The starting design was a 114-residue nanobody (VHH) directed at a GNAT-family acetyltransferase from Pseudarcicella hirudinis. It had no settled place on the target, so none of its contacts could be relied on. All structures and binding outcomes described here were computed, not measured.

Target sequence: MSLSPQIIKVDSNENHLLSQLCNRIYRQHFPYLWDEGGLEWYTQKVYAPEVLKLEIEHPNTDFFFMKMGNEPVGYIKLNYTFGKDPEGMEVERIYFLEEFAGQGLGKKMILFAFDSARSLGKSCIYLKVMDSSANSIAFYQKTGFEIISNFRLDDEFRLMKSELRGMHLMKKTL

Starting nanobody: QVQLQESGGGLVQAGGSLRLSCAASGSISSFPIMGWYRQAPGKQREFVAISLGKRLVYAGSVKGRFTISRDNAKNTVYLQMNSLEPEDTAVYYCNVKQGIDQYWGQGTQVTVSA

Folding the sequences together gives this model.
């Protein structure tokens, strides 16, 4: 019997479990972005358990695990408002453990985000992606996102390789 | 896979209250989106209330009068309906969904008399 993937809301008492997952996923996919010390700086800044607890509890934000049985294998971070567009929602993060790649979990999770946005009466979804992440950009384009602007990460990210600080803002109309 | 059963409907005078319950045969913690819908005779099924994560959204006609809630330990979704009006008369359905998978209850009749 194969396990069906389930999308489960992250509870605030699961901040350590979320931190562990986020750190593991980030270290699998993104160490190449950073000069020495940058990976530790970033993961402490955004994935420390106490930082995540505050974000899990934030009224504008929800995290959801993708679980296979009882094991979290990926997650999504949704923000229910986005900048200049009060009718928009943001997928801020959507990531999976590398060992679960190629199983359609990313598509299942992004479809959950679309259904969530539609259920909340949102007219569009936004995301930001490193412009160097060709595979992710292609995936988002196949699911209906379009690049609508570009920007660079600011001087706070000085330990990220300077040629890798470029970003796309992408939008999908629902 | 999940079966839903609504209860708590009935006949009530205008201004009254009812609490609808939706019992699930399985765990509702795996369904991040839950809602209540209603269908009056001769009309299309319409949205009443939705719960997604921390977000609660209500139809304009019921905002301030109705409250959706859930109890994951009891696998139950609730709709508290206060200050009922004859226009609230309908069959009320609960719904849970995760992505494209969704499940509906059989419905419970609410009738509000003048």
């Amino acid at each position: 019997m194969s396990l069906s993937p389930q999308i489960i809301k992250v509870d605030s008492n699961e901040n350590h479990l979320l931190s562990q997952l986020c750190n593991r996923i980030y270290r699998q996919h993104f160490p190449y972005l950073w000069d020495e010390g940058g990976l530790e700086w970033y993961t402490q800044k955004v994935y420390a358990p106490e930082v995540l607890k505050l974000e899990i509890e934030h009224p504008n934000t929800d995290f959801f695990f993708m679980k296979m049985g009882n094991e979290p294998v990926g997650y999504i971070k949704l923000n229910y408002t986005f900048g200049k567009d009060p009718e928009g929602m943001e997928v801020e993060r959507i990531y999976f453990l590398e060992e679960f790649a190629g199983q359609g979990l990313g598509k299942k999770m992004i479809l959950f985000a679309f259904d969530s946005a539609r259920s909340l009466g949102k007219s569009c979804i936004y995301l930001k992606v490193m412009d160097s992440s060709a595979n992710s950009i292609a995936f988002y384009q196949k699911t209906g996102f379009e690049i609508i602007s570009n920007f660079r990460l600011d001087d706070e990210f000085r330990l990220m390789k300077s040629e890798l600080r470029g970003m796309h803002l992408m939008k999908k109309t629902l | 896979q999940v079966q839903l059963q609504e209860s708590g409907g009935g006949l009530v005078q205008a201004g009254g209250s009812l609490r609808l319950s939706c019992a699930a045969s399985g765990s509702i913690s795996s369904f991040p989106i839950m809602g209540w819908y209603r269908q009056a005779p001769g009309k299309q099924r319409e949205f009443v209330a939705i719960s997604l994560g921390k977000r609660l959204v209500y139809a304009g006609s019921v905002k301030g009068r109705f409250t959706i809630s859930r109890d994951n330990a009891k696998n139950t979704v609730y709709l508290q309906m206060n200050s009922l009006e004859p226009e609230d008369t309908a069959v009320y359905y609960c719904n849970v969904k995760q992505g494209i998978d969704q499940y509906w209850g059989q419905g419970t009749q609410v009738t509000v008399s003048a």

Residues are numbered sequentially along each chain, without an antibody numbering scheme. Each step altered the nanobody and was judged against the incumbent, the best design up to that point.

## Step 1: Q98N

With Q98N in place, predicted binding was far stronger than for the starting design. Shortening this CDR3 amide by one methylene gave a nanobody that settled on the target, yet N98 itself only grazed the target's I7 and F112. Such light contact does not explain so large a gain, although asparagine may have favored a loop shape that let other residues engage. The variant became the incumbent.

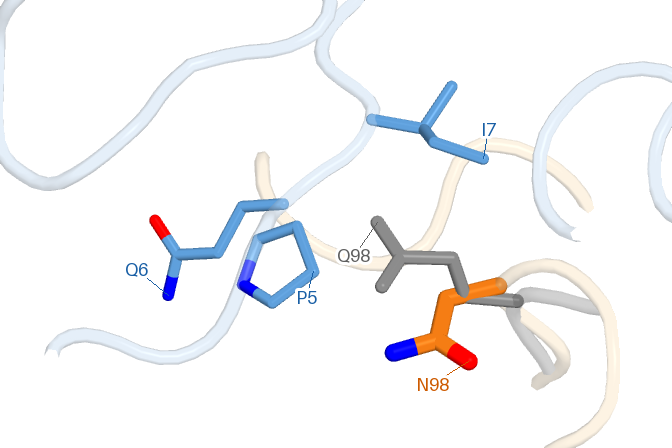
Q98N is shown with the old side chain in gray, the new one in orange, and target residues P5, Q6 and I7 in blue. Throughout, dashed lines are the polar contacts of just the one model drawn; the description keeps to bonds found in a majority of the models.

## Step 2: I100V

Taken on its own, I100V appeared neutral for predicted binding. In CDR3, I100 had rested against K108 and L111 on a target helix, and the smaller valine kept only K108. Meanwhile the nanobody's K54 gained contact with target E57 and H58, and its V57 with target L120, which may have offset the loss. The incumbent stayed.

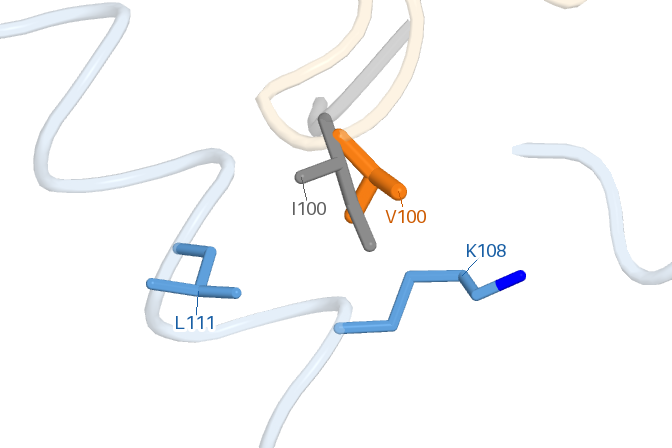
I100V is shown with target residues K108 and L111.

## Step 3: S30T and P32G

The CDR1 pair S30T and P32G was predicted to bind far more loosely than the incumbent. S30 had hydrogen-bonded to the target's Q6, while P32 had nestled against a hydrophobic patch made of target I7, F64 and F112. The double variant could not be placed reliably. Glycine removes proline's ring and loosens the backbone, and threonine adds a branch beside the hydroxyl, so either could have contributed. Neither was kept.

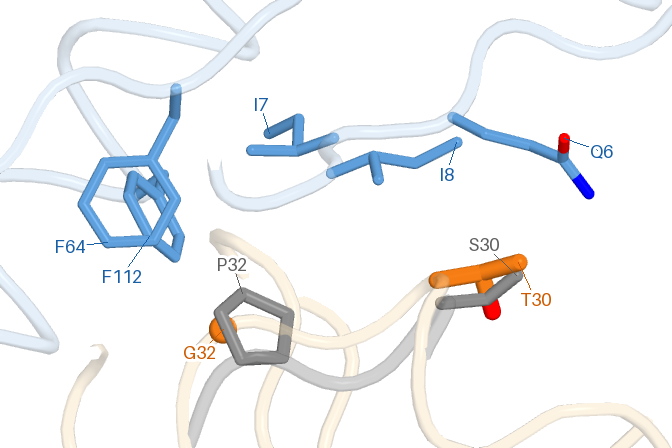
P32G and S30T are shown with target residues Q6, I7, I8, F64 and F112.

## Step 4: G53T

For G53T, the prediction was reduced binding. G53, in CDR2, had lain lightly against the target's K9, D62, F64 and Y80. Threonine pressed more closely on the first three and hydrogen-bonded to D62, and the nanobody's V57 reached target L120. However, two existing hydrogen bonds disappeared, one from the nanobody's S30 to Q6 and one from its K54 backbone to D62. The added bulk probably shifted the loops, showing how new local contacts can come at the expense of others. Glycine was retained.

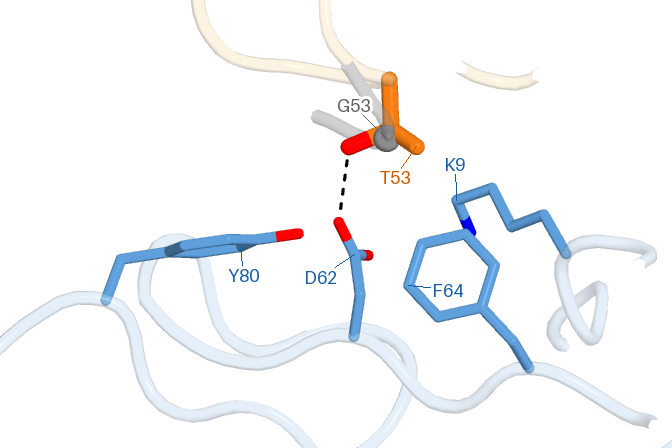
G53T is shown with target residues K9, D62, F64 and Y80.

## Step 5: G99S

Under G99S, modelled binding was worse than the incumbent's. This CDR3 glycine had brushed the target's F112 and D115, whereas serine sat more firmly on F112 and no longer touched D115. A hydroxyl beside an aromatic ring may have been a poor trade, or the loop may have needed glycine's backbone freedom. The contacts did not settle which, and the change was dropped.

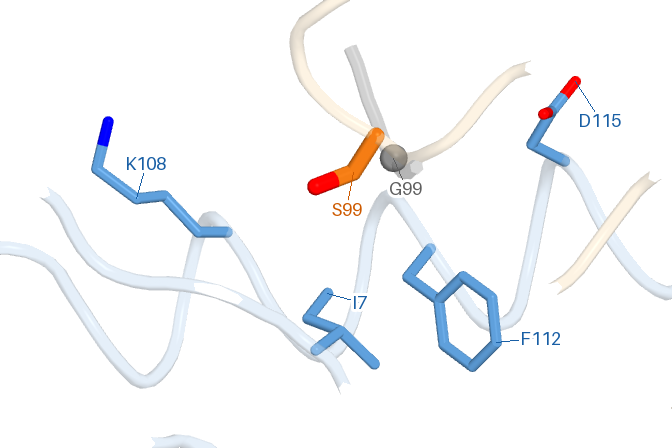
G99S is shown with target residues I7, K108, F112 and D115.

## Step 6: R55H

The R55H variant's predicted engagement with the target faded. From CDR2, R55 had hydrogen-bonded to the target's N60 and lain along Y80 and L120. Histidine kept only Y80. Its shorter, stiffer side chain apparently could not span the same surface while also offering a hydrogen bond, and the incumbent remained.

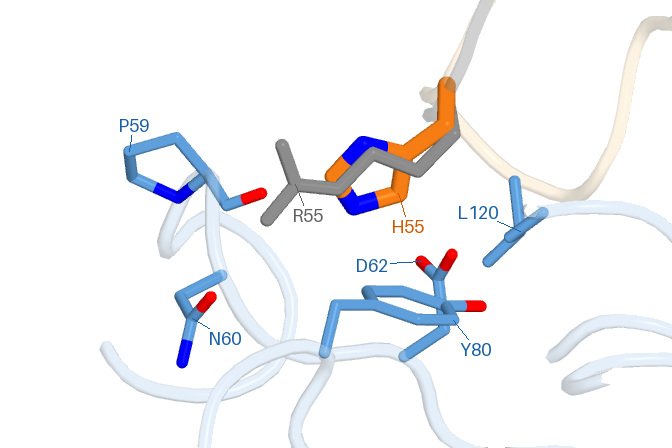
R55H is shown with target residues P59, N60, D62, Y80 and L120.

## Step 7: K54I

With K54I in place, computed binding was far weaker than for the incumbent. Despite lying near the target's like-charged K9, this CDR2 lysine had been richly connected. It hydrogen-bonded to the backbone of target I56, H58 and T61, leaned on P59 and D62, and held D62 through both a salt bridge and a backbone hydrogen bond. Backbone carbonyls and a carboxylate make a natural socket for lysine's ammonium group. Isoleucine has neither the charge nor the reach, which probably explains why the variant had no dependable binding position. It was set aside.

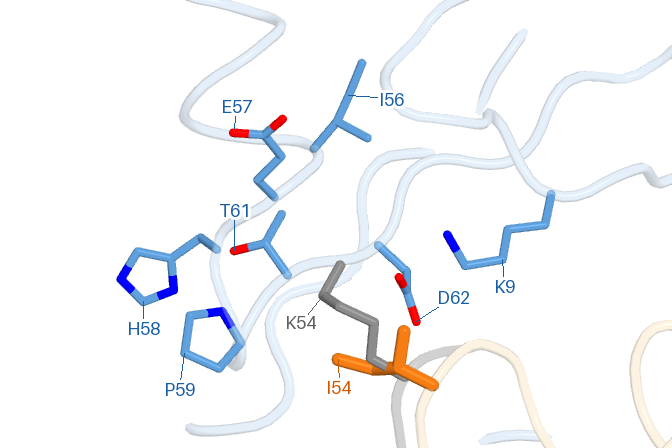
K54I is shown with target residues K9, I56, E57, H58, P59, T61 and D62.

## Step 8: I50L

By itself, I50L appeared to leave predicted binding about where it was. Both isomers at this CDR2 position rested against the target's S119, suggesting that the contact did not depend on where the side chain branched. With no advantage to leucine, I50 stayed.

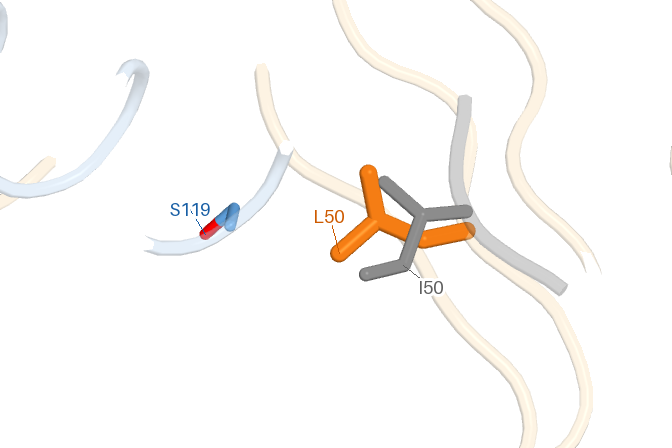
I50L is shown with target residue S119.

## Step 9: K97D

The nanobody carrying K97D was predicted to bind far more loosely. K97, in CDR3, had only skimmed the target's D115 and S119, yet replacing it left no credible arrangement of the complex. Aspartate would bring a negative charge toward D115, so repulsion was a plausible cause. Even a lightly touching residue can be sensitive to charge reversal. The incumbent was unchanged.

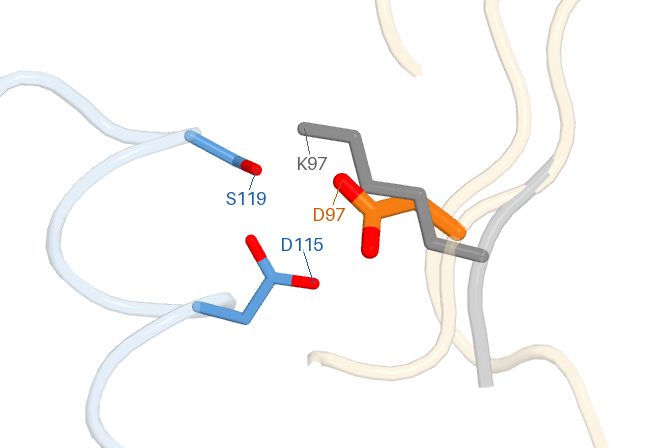
K97D, laid onto the earlier design's pose, is shown with target residues D115 and S119.

## Step 10: S29Y and K54L

For S29Y together with K54L, the prediction was a large drop in binding. S29, in CDR1, had made glancing contact with the target's I7 and I8, while K54 had supplied the polar network around target D62. The variant found no consistent seat. Leucine, like isoleucine in step 7, could not replace lysine's charged tip, and that alone might account for the result. The effect of tyrosine remained unknown, and both changes were discarded.

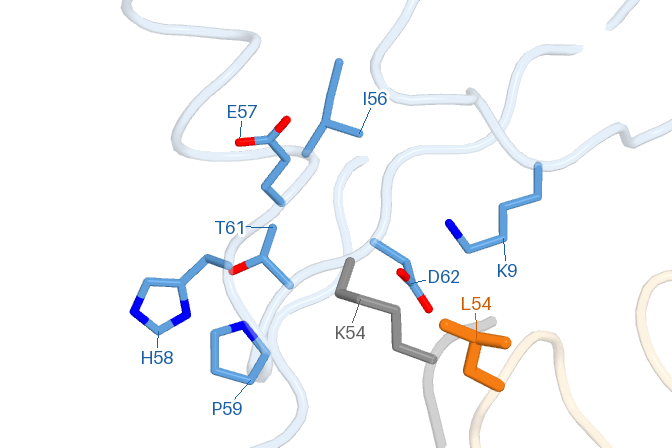
K54L is shown with target residues K9, I56, E57, H58, P59, T61 and D62.

## Step 11: R55G and K97G

Under R55G and K97G together, modelled binding was worse. Position 55 lost its hydrogen bond to the target's N60 and came only faintly into contact with D62, Y80 and L120, while position 97 no longer held any lasting contact. The nanobody's L52 gained contacts with target F64 and F112 and a backbone hydrogen bond to Y80, but its S30 lost the bond to Q6. This rearrangement apparently did not make up for removing two long side chains, whose separate costs could not be told apart. Neither change was carried forward.

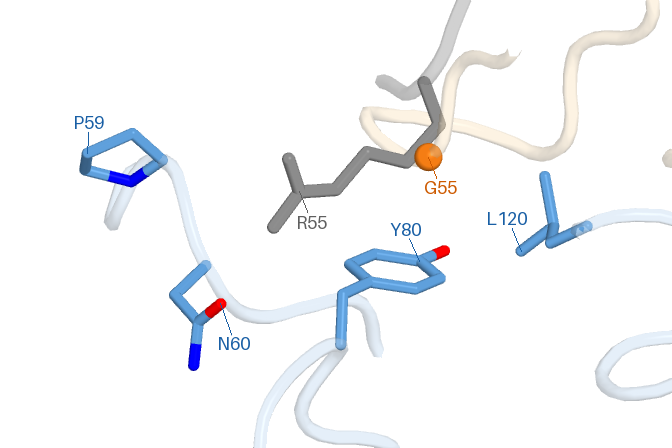
R55G is shown with target residues P59, N60, Y80 and L120.

## Step 12: K97R

The K97R variant's predicted engagement with the target intensified greatly. Where lysine had scarcely reached the target's D115 and S119, arginine lay against D115, formed a salt bridge with it and hydrogen-bonded to S119. The nanobody's V57 also met target L120. Arginine's longer reach and broad guanidinium group probably let it serve both polar partners on the helix at once, a reading consistent with the poor showing of aspartate here. This design, carrying Q98N and K97R, became the incumbent.

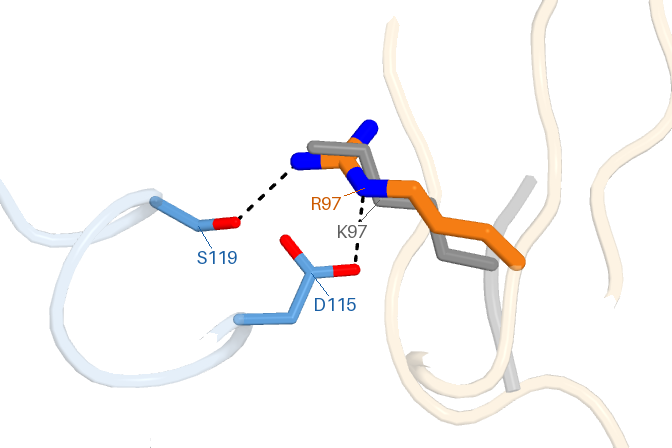
K97R is shown with target residues D115 and S119.

## Step 13: P32R

With P32R in place, predicted binding was far weaker than for the new incumbent. The proline ring had fitted against the target's I7, F64 and F112, and with arginine the complex lost its defined geometry. A long, charged side chain was probably ill suited to that nonpolar patch. Both this variant and the glycine-containing one in step 3 also gave up proline's rigidity, which may have helped shape CDR1. Proline stayed.

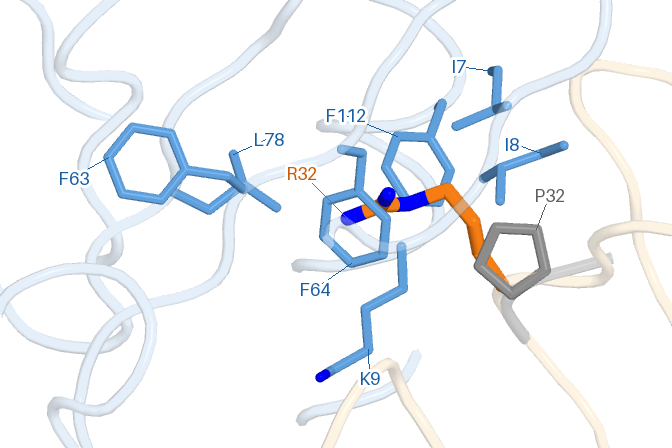
P32R, laid onto the earlier design's pose, is shown with target residues I7, I8, K9, F63, F64, L78 and F112.

## Step 14: I33Y

Taken alone, I33Y appeared to disfavor predicted binding strongly. I33, in CDR1, had sat against F112 and D115 on the target helix, but the tyrosine variant could not be positioned with confidence. The larger ring may have crowded a space that suited a compact aliphatic group. The change was not kept.

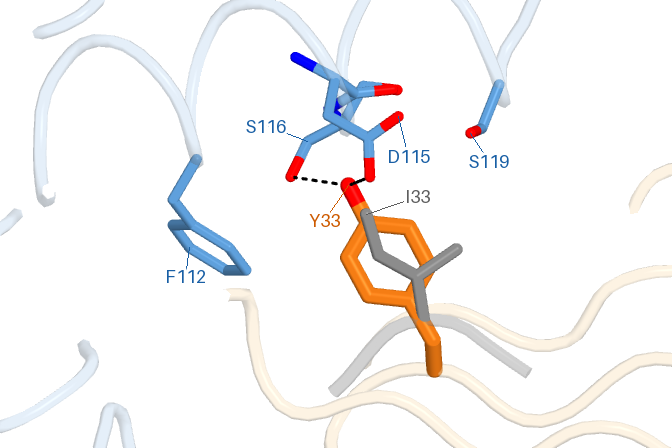
I33Y is shown with target residues F112, D115, S116 and S119.

## Step 15: R55Q and I100V

The combination of R55Q and I100V was predicted to bind more tightly than the incumbent. In that incumbent, R55 had touched the target's Y80 and L120 but no longer bonded to N60. Glutamine kept both contacts, unlike histidine earlier, and added a hydrogen bond to the backbone of target P59. V100 matched isoleucine's contacts with target K108 and L111. Since I100V had been neutral in step 2, glutamine was the likelier source of the gain, but it was never tested alone and the background had since changed. Both changes were kept.

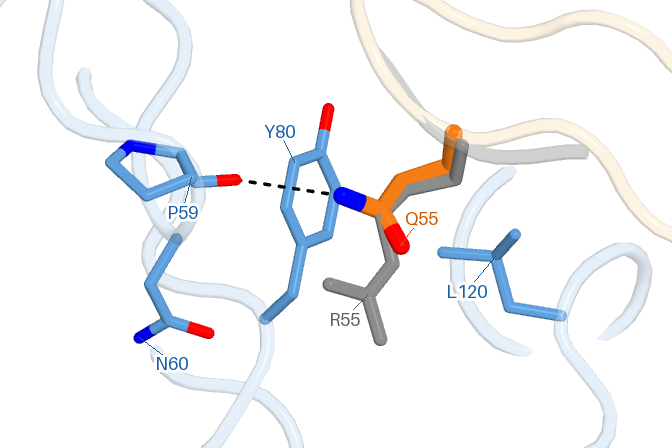
R55Q is shown with target residues P59, N60, Y80 and L120.

## The resulting design

The best design overall carried R55Q, K97R, Q98N and I100V. It was predicted to bind far better than the starting nanobody, through a confidently modelled interface.

Final nanobody: QVQLQESGGGLVQAGGSLRLSCAASGSISSFPIMGWYRQAPGKQREFVAISLGKQLVYAGSVKGRFTISRDNAKNTVYLQMNSLEPEDTAVYYCNVRNGVDQYWGQGTQVTVSA

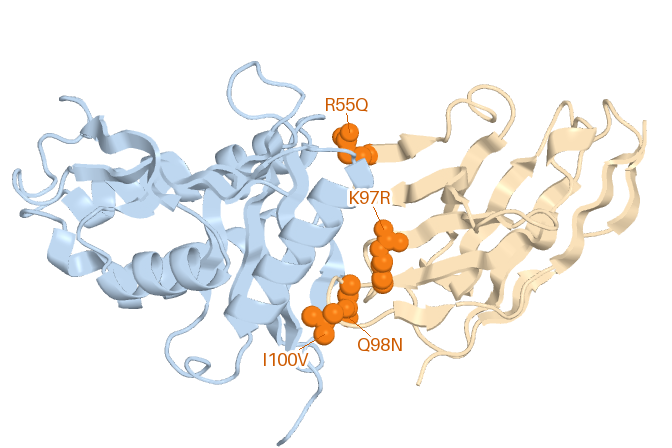
The whole final complex is shown with the target in pale blue, the nanobody in pale orange, and the side chains that differ from the start as orange spheres.

The predictions favored a binder that covered the target's hydrophobic surface and held it with well-placed polar groups. Compact nonpolar residues supplied the cover, with P32 against target I7, F64 and F112, I33 against F112 and D115, and L52 and V57 toward L120. The polar anchors were lysine at 54, for target D62 and the nearby backbone, and arginine at 97, for target D115 and S119. Position 55 appeared to suit a flexible polar side chain such as glutamine, able to touch target Y80 and L120 while donating a hydrogen bond. Asparagine was strongly favored over glutamine at 98, though its contacts did not show why.

Conservative aliphatic swaps were tolerated at 50 and 100. The predictions argued against side chains in place of the glycines at 53 and 99, arginine at 32, a bulky aromatic at 33, histidine at 55, a hydrophobic replacement for K54, and a negative charge facing the target's D115.